The target is an XkdN-like protein from Lactobacillaceae: MTTSIEAFLAPNVTPIENAEVNFDRFKAPFIVKPLSQAEAETIRKANMKREKNKLGGTTAQLNQNGYVDGLILAAVVQPDLNNADLQKSYGTPGKPLDTLRAMLLAGEYAELGNQVQKVSGFDEEEDVDEVAEDVKN

The starting design is an 83-residue minibinder: SMSLEERKEEIRELLKKGEFKKAYDKFLNAAEEISDLEDFRKFKKEMLKEIKEEKEKRGAEDVYMSTGFAKMYLKTIERRLAQ

This is the structural model for those sequences.
């Protein structure tokens, strides 16, 4: 007997909850959602470019800052960074990423990024401890 | 056409200088060029450890140098190599 496909249908899977990120300067929290593998892959592809090497082949090169910014932008569900009034109030009409980066102090943006990683299951602290143990062996 | 060992040394020199953004760029781009799964896994494990250790020594905090986002990228490479 095969496992019922019903257990894996999207409505029957418990979603990972969004995370609230509170910054003292704002009266409402930022809300970030977990990033799916499909979303991360789309953002990775949008930030790769292929360059010719000296021997005529190609090498792939990640635009790391664009990749990280793209992941964070995709994860923010509150505020609505596509809202025209919000963008205008920060002097960045039509530019949701520029709006986000204008809203936040550098430390706030870094914390938002940390929460995006955490809610998406990529906790920096846990993996580093595991890597250190492997190297000892 | 640098060897993997030469790429590791380049990354290590950047880490020693505190040039973490450049070190991360080199790390992730070198990982993209590894074709053997076992070599990739060894490279990933070794470099993530060294980067973490240098960040801790210096108290470096920057969203672009997060190992979490690096792992997201590295997972994509690993899946491709594993077929």
């Amino acid at each position: 007997m095969t496992t019922s496909i019903e257990a894996f249908l999207a409505p029957n899977v418990t979603p990972i909850e969004n995370a609230e990120v509170n910054f003292d300067r704002f009266k409402a929290p930022f809300i970030v959602k977990p990033l799916s593998q499909a979303e991360a892959e789309t953002i990775r592809k949008a930030n790769m470019k292929r360059e010719k090497n000296k021997l005529g082949g190609t090498t792939a090169q990640l635009n790391q800052n664009g990749y990280v910014d793209g992941l964070i932008l995709a994860a923010v569900v509150q505020p609505d960074l596509n809202n025209a009034d919000l963008q205008k109030s920060y002097g960045t009409p039509g530019k949701p990423l520029d709006t986000l980066r204008a809203m936040l102090l550098a430390g706030e943006y870094a914390e938002l990024g940390n929460q995006v990683q955490k809610v998406s299951g990529f906790d920096e602290e846990e993996d580093v401890d595991e890597v250190a143990e492997d190297v000892k062996n | 056409s640098m060897s993997l060992e030469e790429r590791k040394e380049e990354i290590r020199e950047l880490l020693k200088k505190g040039e973490f953004k450049k070190a991360y760029d080199k790390f992730l781009n070198a990982a993209e060029e590894i074709s053997d799964l076992e070599d990739f896994r060894k490279f990933k494990k070794e470099m993530l450890k060294e980067i973490k250790e240098e960040k801790e020594k210096r108290g470096a905090e920057d969203v672009y140098m997060s190992t979490g986002f690096a792992k997201m990228y590295l997972k994509t490479i690993e899946r491709r190599l594993a077929q």

The site is largely helical. A nonpolar patch around the target's Val68, Leu71, Ile72 and Phe122 is bordered by a strand carrying Thr59 to Leu62 and by an acidic stretch beginning at Asp123. The binder approaches with helices 2, 3 and 4 and the loop preceding helix 4. All structures and binding outcomes here come from computation, not experiment. Each mutant is built on the current lead, initially the starting design.

Consider leucine in place of Glu32 and glycine in place of Phe69. The binder's predicted affinity falls sharply, and no reliable bound arrangement emerges. In the lead, Glu32 rests against the target's Met48 and Ala60, and Phe69 lies among its Val68, Leu71, Ile72 and Val116. Glycine removes that ring and favors helices poorly, a likely cause, though the replacements are not separated.

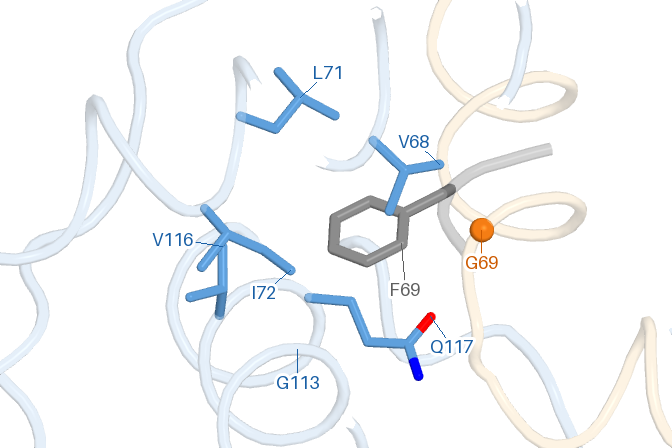
Glycine in place of Phe69 near the target's Val68, Leu71 and Ile72, with old side chains gray, new ones orange and target residues blue. Only one of the repeated predictions is pictured each time, with dashes for its possible hydrogen bonds; the discussion ignores those that don't recur across predictions.

The predicted interaction benefits greatly from glutamine in place of Asp25. On helix 2, the aspartate only grazes the target's Gln64. Glutamine lies against that residue and hydrogen-bonds to both it and the backbone of the target's Leu62, probably helped by its longer reach and ability to donate hydrogen bonds. This mutant becomes the current lead.

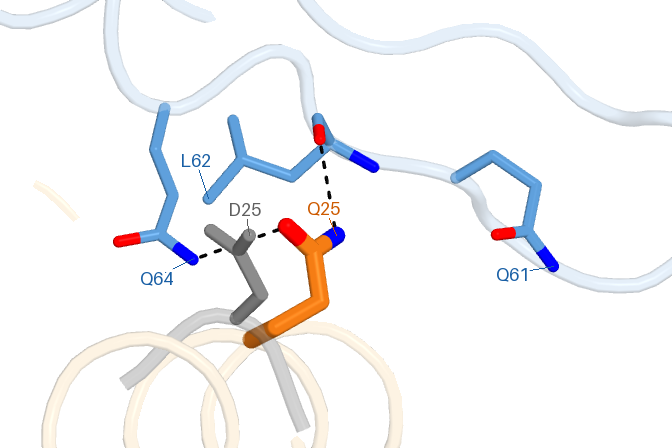
Glutamine in place of Asp25, with the target's Gln61, Leu62 and Gln64.

With leucine in place of Met65, the binder's modelled hold loosens. In this lead, the loop methionine touches the target's Gln64, Tyr67 and Val68, whereas leucine makes no lasting contact. The binder's Lys21 and Gln25 also lose hydrogen bonds to the target's Gln64, so the cost may be partly indirect. Methionine stays.

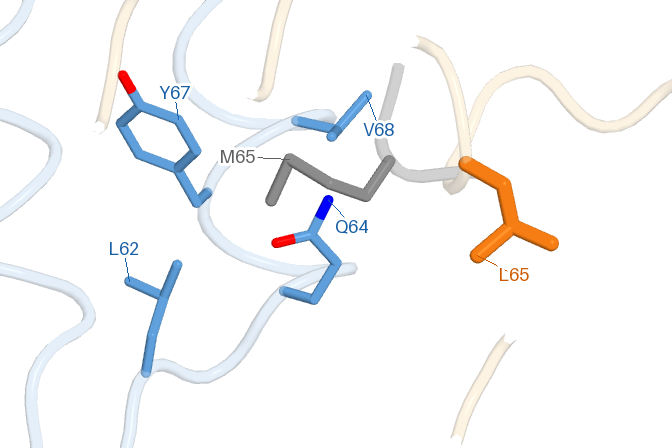
Leucine in place of Met65, with the target's Leu62, Gln64, Tyr67 and Val68.

With phenylalanine in place of Tyr64, asparagine in place of Phe69 and leucine in place of Arg79, the binder is predicted to hold far more loosely than the current lead. No dependable complex is found. The mutant gives up the tyrosine hydroxyl, in a residue that hydrogen-bonds to the target's Asp69 and Arg101, and the arginine that meets its Gln37. It also offers a polar amide to the nonpolar patch. Any of these could contribute.

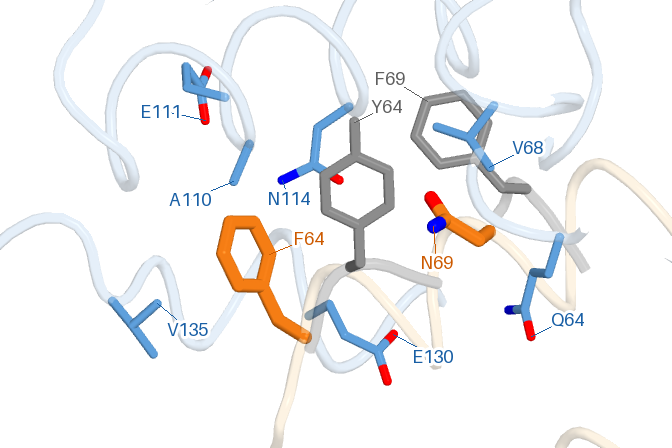
Asparagine in place of Phe69 and phenylalanine in place of Tyr64, with target residues including Gln64, Val68 and Ala110.

The next mutant has arginine in place of Tyr24, methionine in place of Lys75 and tryptophan in place of Thr76. Its computed affinity is much lower. Arg24 gains a hydrogen bond to the target's Asn65, and Met75 still meets its Phe122. Tryptophan, however, loses threonine's contacts with the target's Ala40 and Glu41 and its hydrogen bond to Arg44, and may be too bulky here. The bond from the binder's Gln25 to the target's strand also disappears.

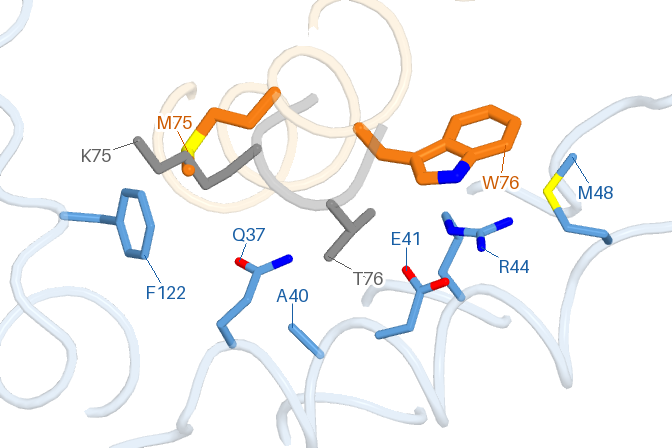
Tryptophan in place of Thr76 and methionine in place of Lys75, with target residues including Ala40, Glu41, Arg44 and Phe122.

The modelled interaction benefits from tyrosine in place of Leu28, aspartate in place of Glu33 and phenylalanine in place of Tyr73. Tyr28 extends from the target's Leu62 to its Gln64. Asp33 keeps the salt bridge to the target's Arg50 and the hydrogen bond to its Ala60 backbone, now also nestling against Ala60. Phe73 adds the target's Met48 to its neighbors. The gain may reflect a snugger fit along the strand, and all three replacements enter the current lead.

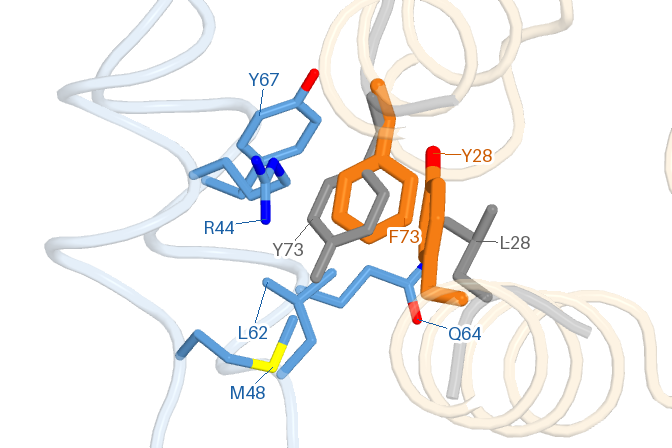
Phenylalanine in place of Tyr73 and tyrosine in place of Leu28, with the target's Arg44, Met48, Leu62, Gln64 and Tyr67.

With aspartate in place of Asn29, tyrosine in place of Glu32 and glutamine in place of Tyr64, the predicted hold loosens greatly. Each removes polar links. Asp29 loses asparagine's hydrogen bonds to the target's Gln61 and Leu62 backbone, and Tyr32 cannot keep the salt bridge to its Arg44. The new loop glutamine touches only the target's Val68, leaving Asp69 and Arg101 without their tyrosine partner. The lead stands.

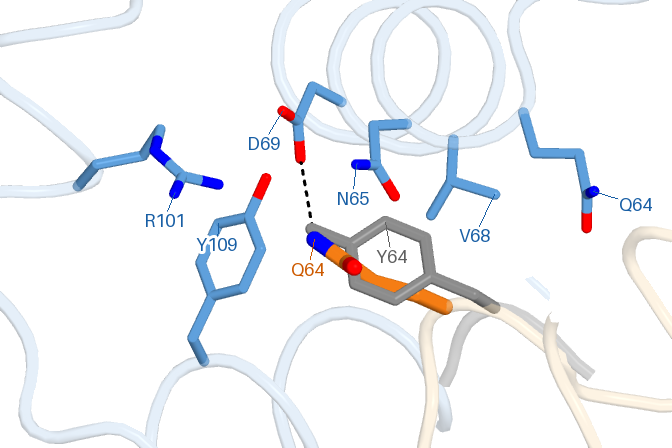
Glutamine in place of Tyr64, with target residues including Val68, Asp69 and Arg101.

Given glutamate in place of Gln25 and phenylalanine in place of Met72, the binder is expected to hold much more loosely than the current lead. Glutamate, which lacks the amide's hydrogen-bond donor, loses the link to the target's Leu62 backbone. On helix 4, Phe72 meets the same target residues as methionine: Leu35, Ala40, Leu71 and Phe122. This mutant alone cannot apportion the loss.

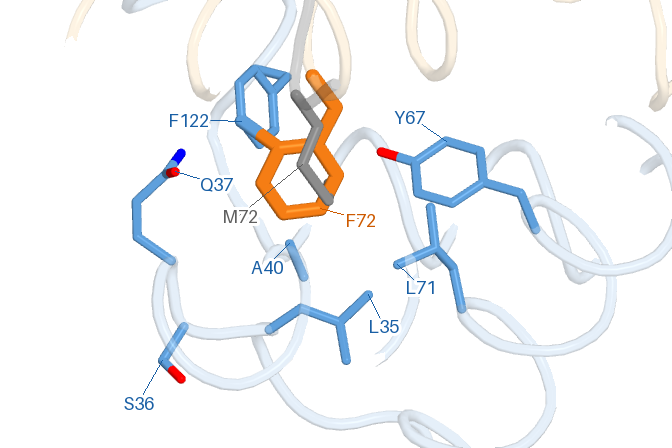
Phenylalanine in place of Met72, with target residues including Leu35, Ala40, Leu71 and Phe122.

Consider tyrosine in place of Lys52, alanine in place of Lys75 and phenylalanine in place of Ile77. Predicted affinity drops far below that of the current lead. On helix 3, Tyr52 gains contact with the target's Glu124 and Val128. On helix 4, Ala75 no longer reaches the target's Phe122, and Phe77 only brushes the Arg44 that isoleucine rests against. These losses may outweigh the gain, as may removing positive charge from a binder facing acidic residues.

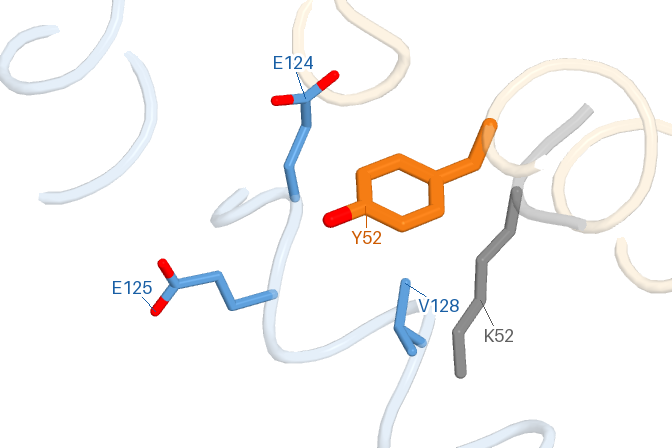
Tyrosine in place of Lys52, with the target's Glu124, Glu125 and Val128.

The computed interaction suffers heavily with glutamate in place of Asp33 and asparagine in place of Ser66. Glu33 retains the salt bridge and backbone hydrogen bond but no longer sits against the target's Ala60. In the loop, Asn66 bonds to the target's Asn114, whereas serine bonds to its Gln117. Shorter side chains may fit better, but these modest changes do not explain so large a loss.

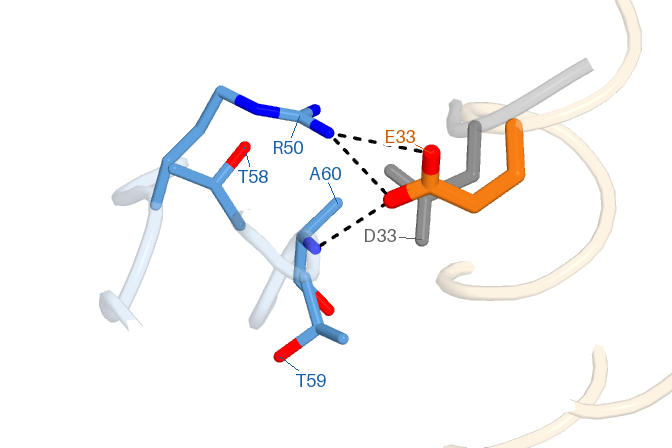
Glutamate in place of Asp33, with the target's Arg50, Thr58, Thr59 and Ala60.

With valine in place of Tyr28, serine in place of Val63 and lysine in place of Arg79, the modelled hold loosens considerably. Val28 loses the target's Leu62, Ser63 leaves its Tyr109 and Ala110, and Lys79 leaves its Gln37. The binder shifts position, and its Gln25 and Asn29 lose hydrogen bonds to the strand. The original side chains may together keep it aligned.

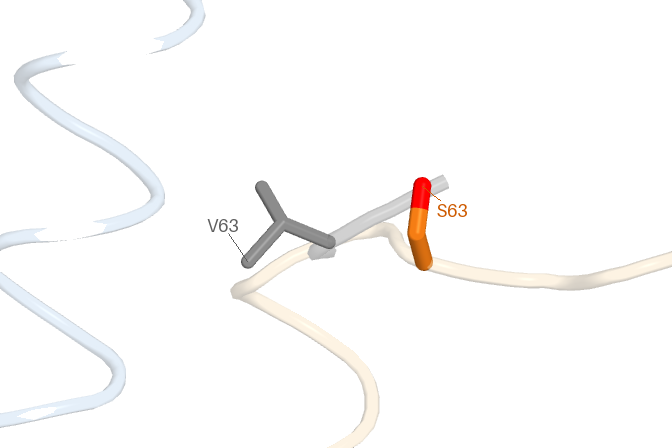
Serine in place of Val63, with the previous binder overlaid on the mutant's pose and no target residue near enough to draw.

With tyrosine in place of Phe73, the binder is predicted to hold more loosely than the current lead. This reversion isolates one of the earlier replacements and supports keeping phenylalanine. Both rings contact the target's Arg44, Met48, Leu62 and Tyr67, so the neighbors do not explain the difference. The hydroxyl may be costly to bury without a partner.

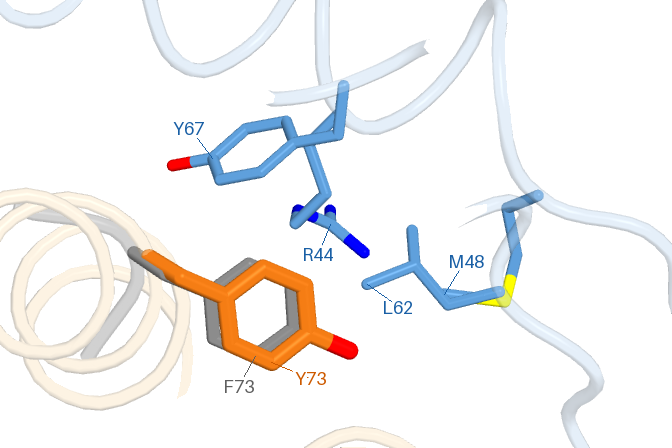
Tyrosine in place of Phe73, with the target's Arg44, Met48, Leu62 and Tyr67.

Now take phenylalanine in place of Met72 on its own. Computed affinity is much lower, so this replacement is damaging even with Gln25 intact. The ring keeps methionine's neighbors, but the binder's Thr76 and Ile77 lose their links to the target's Arg44. A rigid, bulky side chain may push this part of helix 4 out of position. The lead is retained.

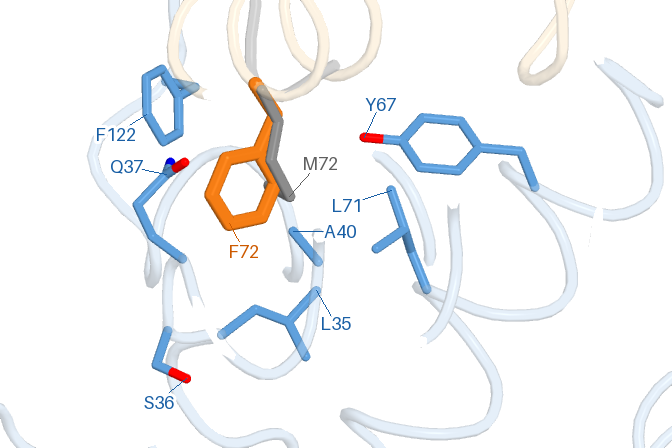
Phenylalanine alone in place of Met72, with target residues including Leu35, Ala40, Tyr67, Leu71 and Phe122.

The predicted interaction benefits from phenylalanine in place of Met65 and isoleucine in place of Met72. Local contacts do not explain why. Met65 has no lasting target contact in this lead, Phe65 only skims the target's Gln64, and Ile72 keeps just its Phe122. Salt bridges do appear from the binder's Lys44 and Lys55 to the target's Glu133 and Glu124, respectively, perhaps because the binder seats better. Both replacements join the current lead, with neither credited alone.

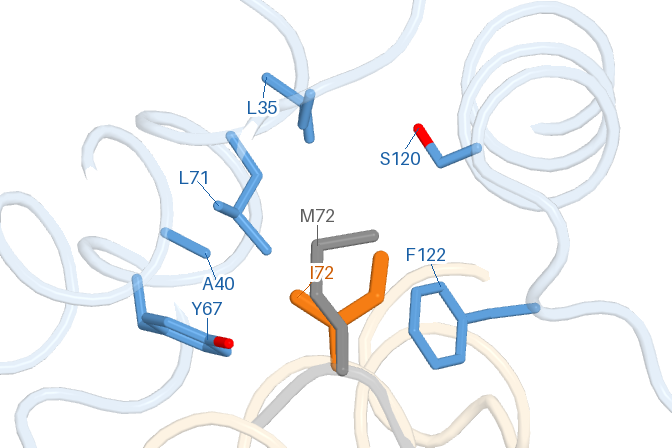
Isoleucine in place of Met72, with target residues including Leu35, Ala40, Leu71 and Phe122.

With leucine in place of Phe69, arginine in place of Lys71 and methionine in place of Phe73, the modelled hold loosens drastically. The binder has no well-defined position on the target. In the lead, both rings lie against nonpolar target residues, and Lys71 forms a salt bridge with the target's Asp127. Arginine preserves the charge, so losing the rings is the likelier cause, though this is not isolated.

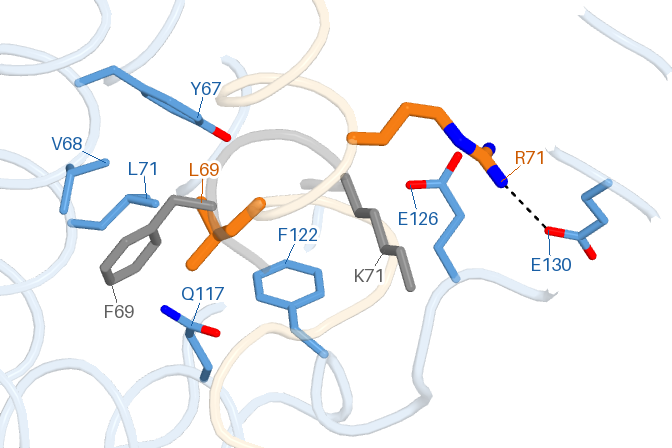
Leucine in place of Phe69 and arginine in place of Lys71, with target residues including Val68, Leu71, Gln117 and Phe122.

Given glutamine in place of Asn29, arginine in place of Tyr64 and glutamine in place of Ile77, the binder is expected to hold far more loosely than the current lead. Gln29 trades hydrogen bonds with the target's Gln61 and Leu62 for a bond to its Ala60 backbone, and Gln77 leaves its Arg44. Arg64 forms a salt bridge with the target's Asp69 but brings positive charge close to its Arg101. A neutral tyrosine probably suits this oppositely charged pair better.

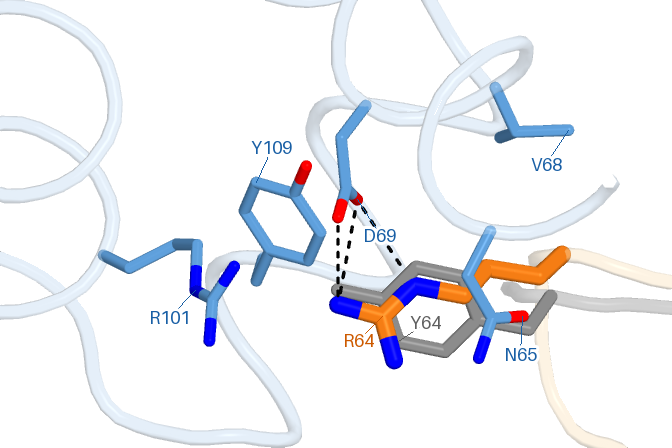
Arginine in place of Tyr64, with target residues including Val68, Asp69 and Arg101.

The best design overall carries Gln25, Tyr28, Asp33, Phe65, Ile72 and Phe73. It is predicted to bind far better than the starting design, with a confidently modelled interface.

Its sequence is: SMSLEERKEEIRELLKKGEFKKAYQKFYNAAEDISDLEDFRKFKKEMLKEIKEEKEKRGAEDVYFSTGFAKIFLKTIERRLAQ

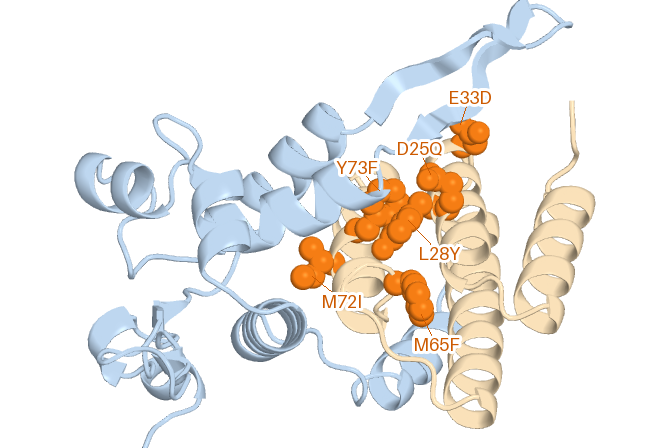
The final complex, with the target pale blue, the binder pale orange and side chains that differ from the start as orange spheres.

The predictions favor phenylalanine at binder positions 69 and 73, the first on the target's Val68, Leu71 and Ile72, the second by its Met48, Leu62 and Tyr67. Every mutant that replaces Phe69 lacks a reliable complex, though each has other changes. Along the target's strand, they favor hydrogen-bonding amides at binder positions 25 and 29 and, less certainly, tyrosine at 28 and aspartate at 33. The binder's Val63, Tyr64 and Ser66 carry the loop contacts, while its Lys55 and Lys71 complement the acidic stretch.

The clearest things to avoid, by these predictions, are aspartate at binder position 25, leucine at 65, phenylalanine at 72 and tyrosine at 73. Phenylalanine at 65 and isoleucine at 72 are supported only as a pair. Combined replacements also caution against bulk at 76 and against positive charge facing the target's Arg101.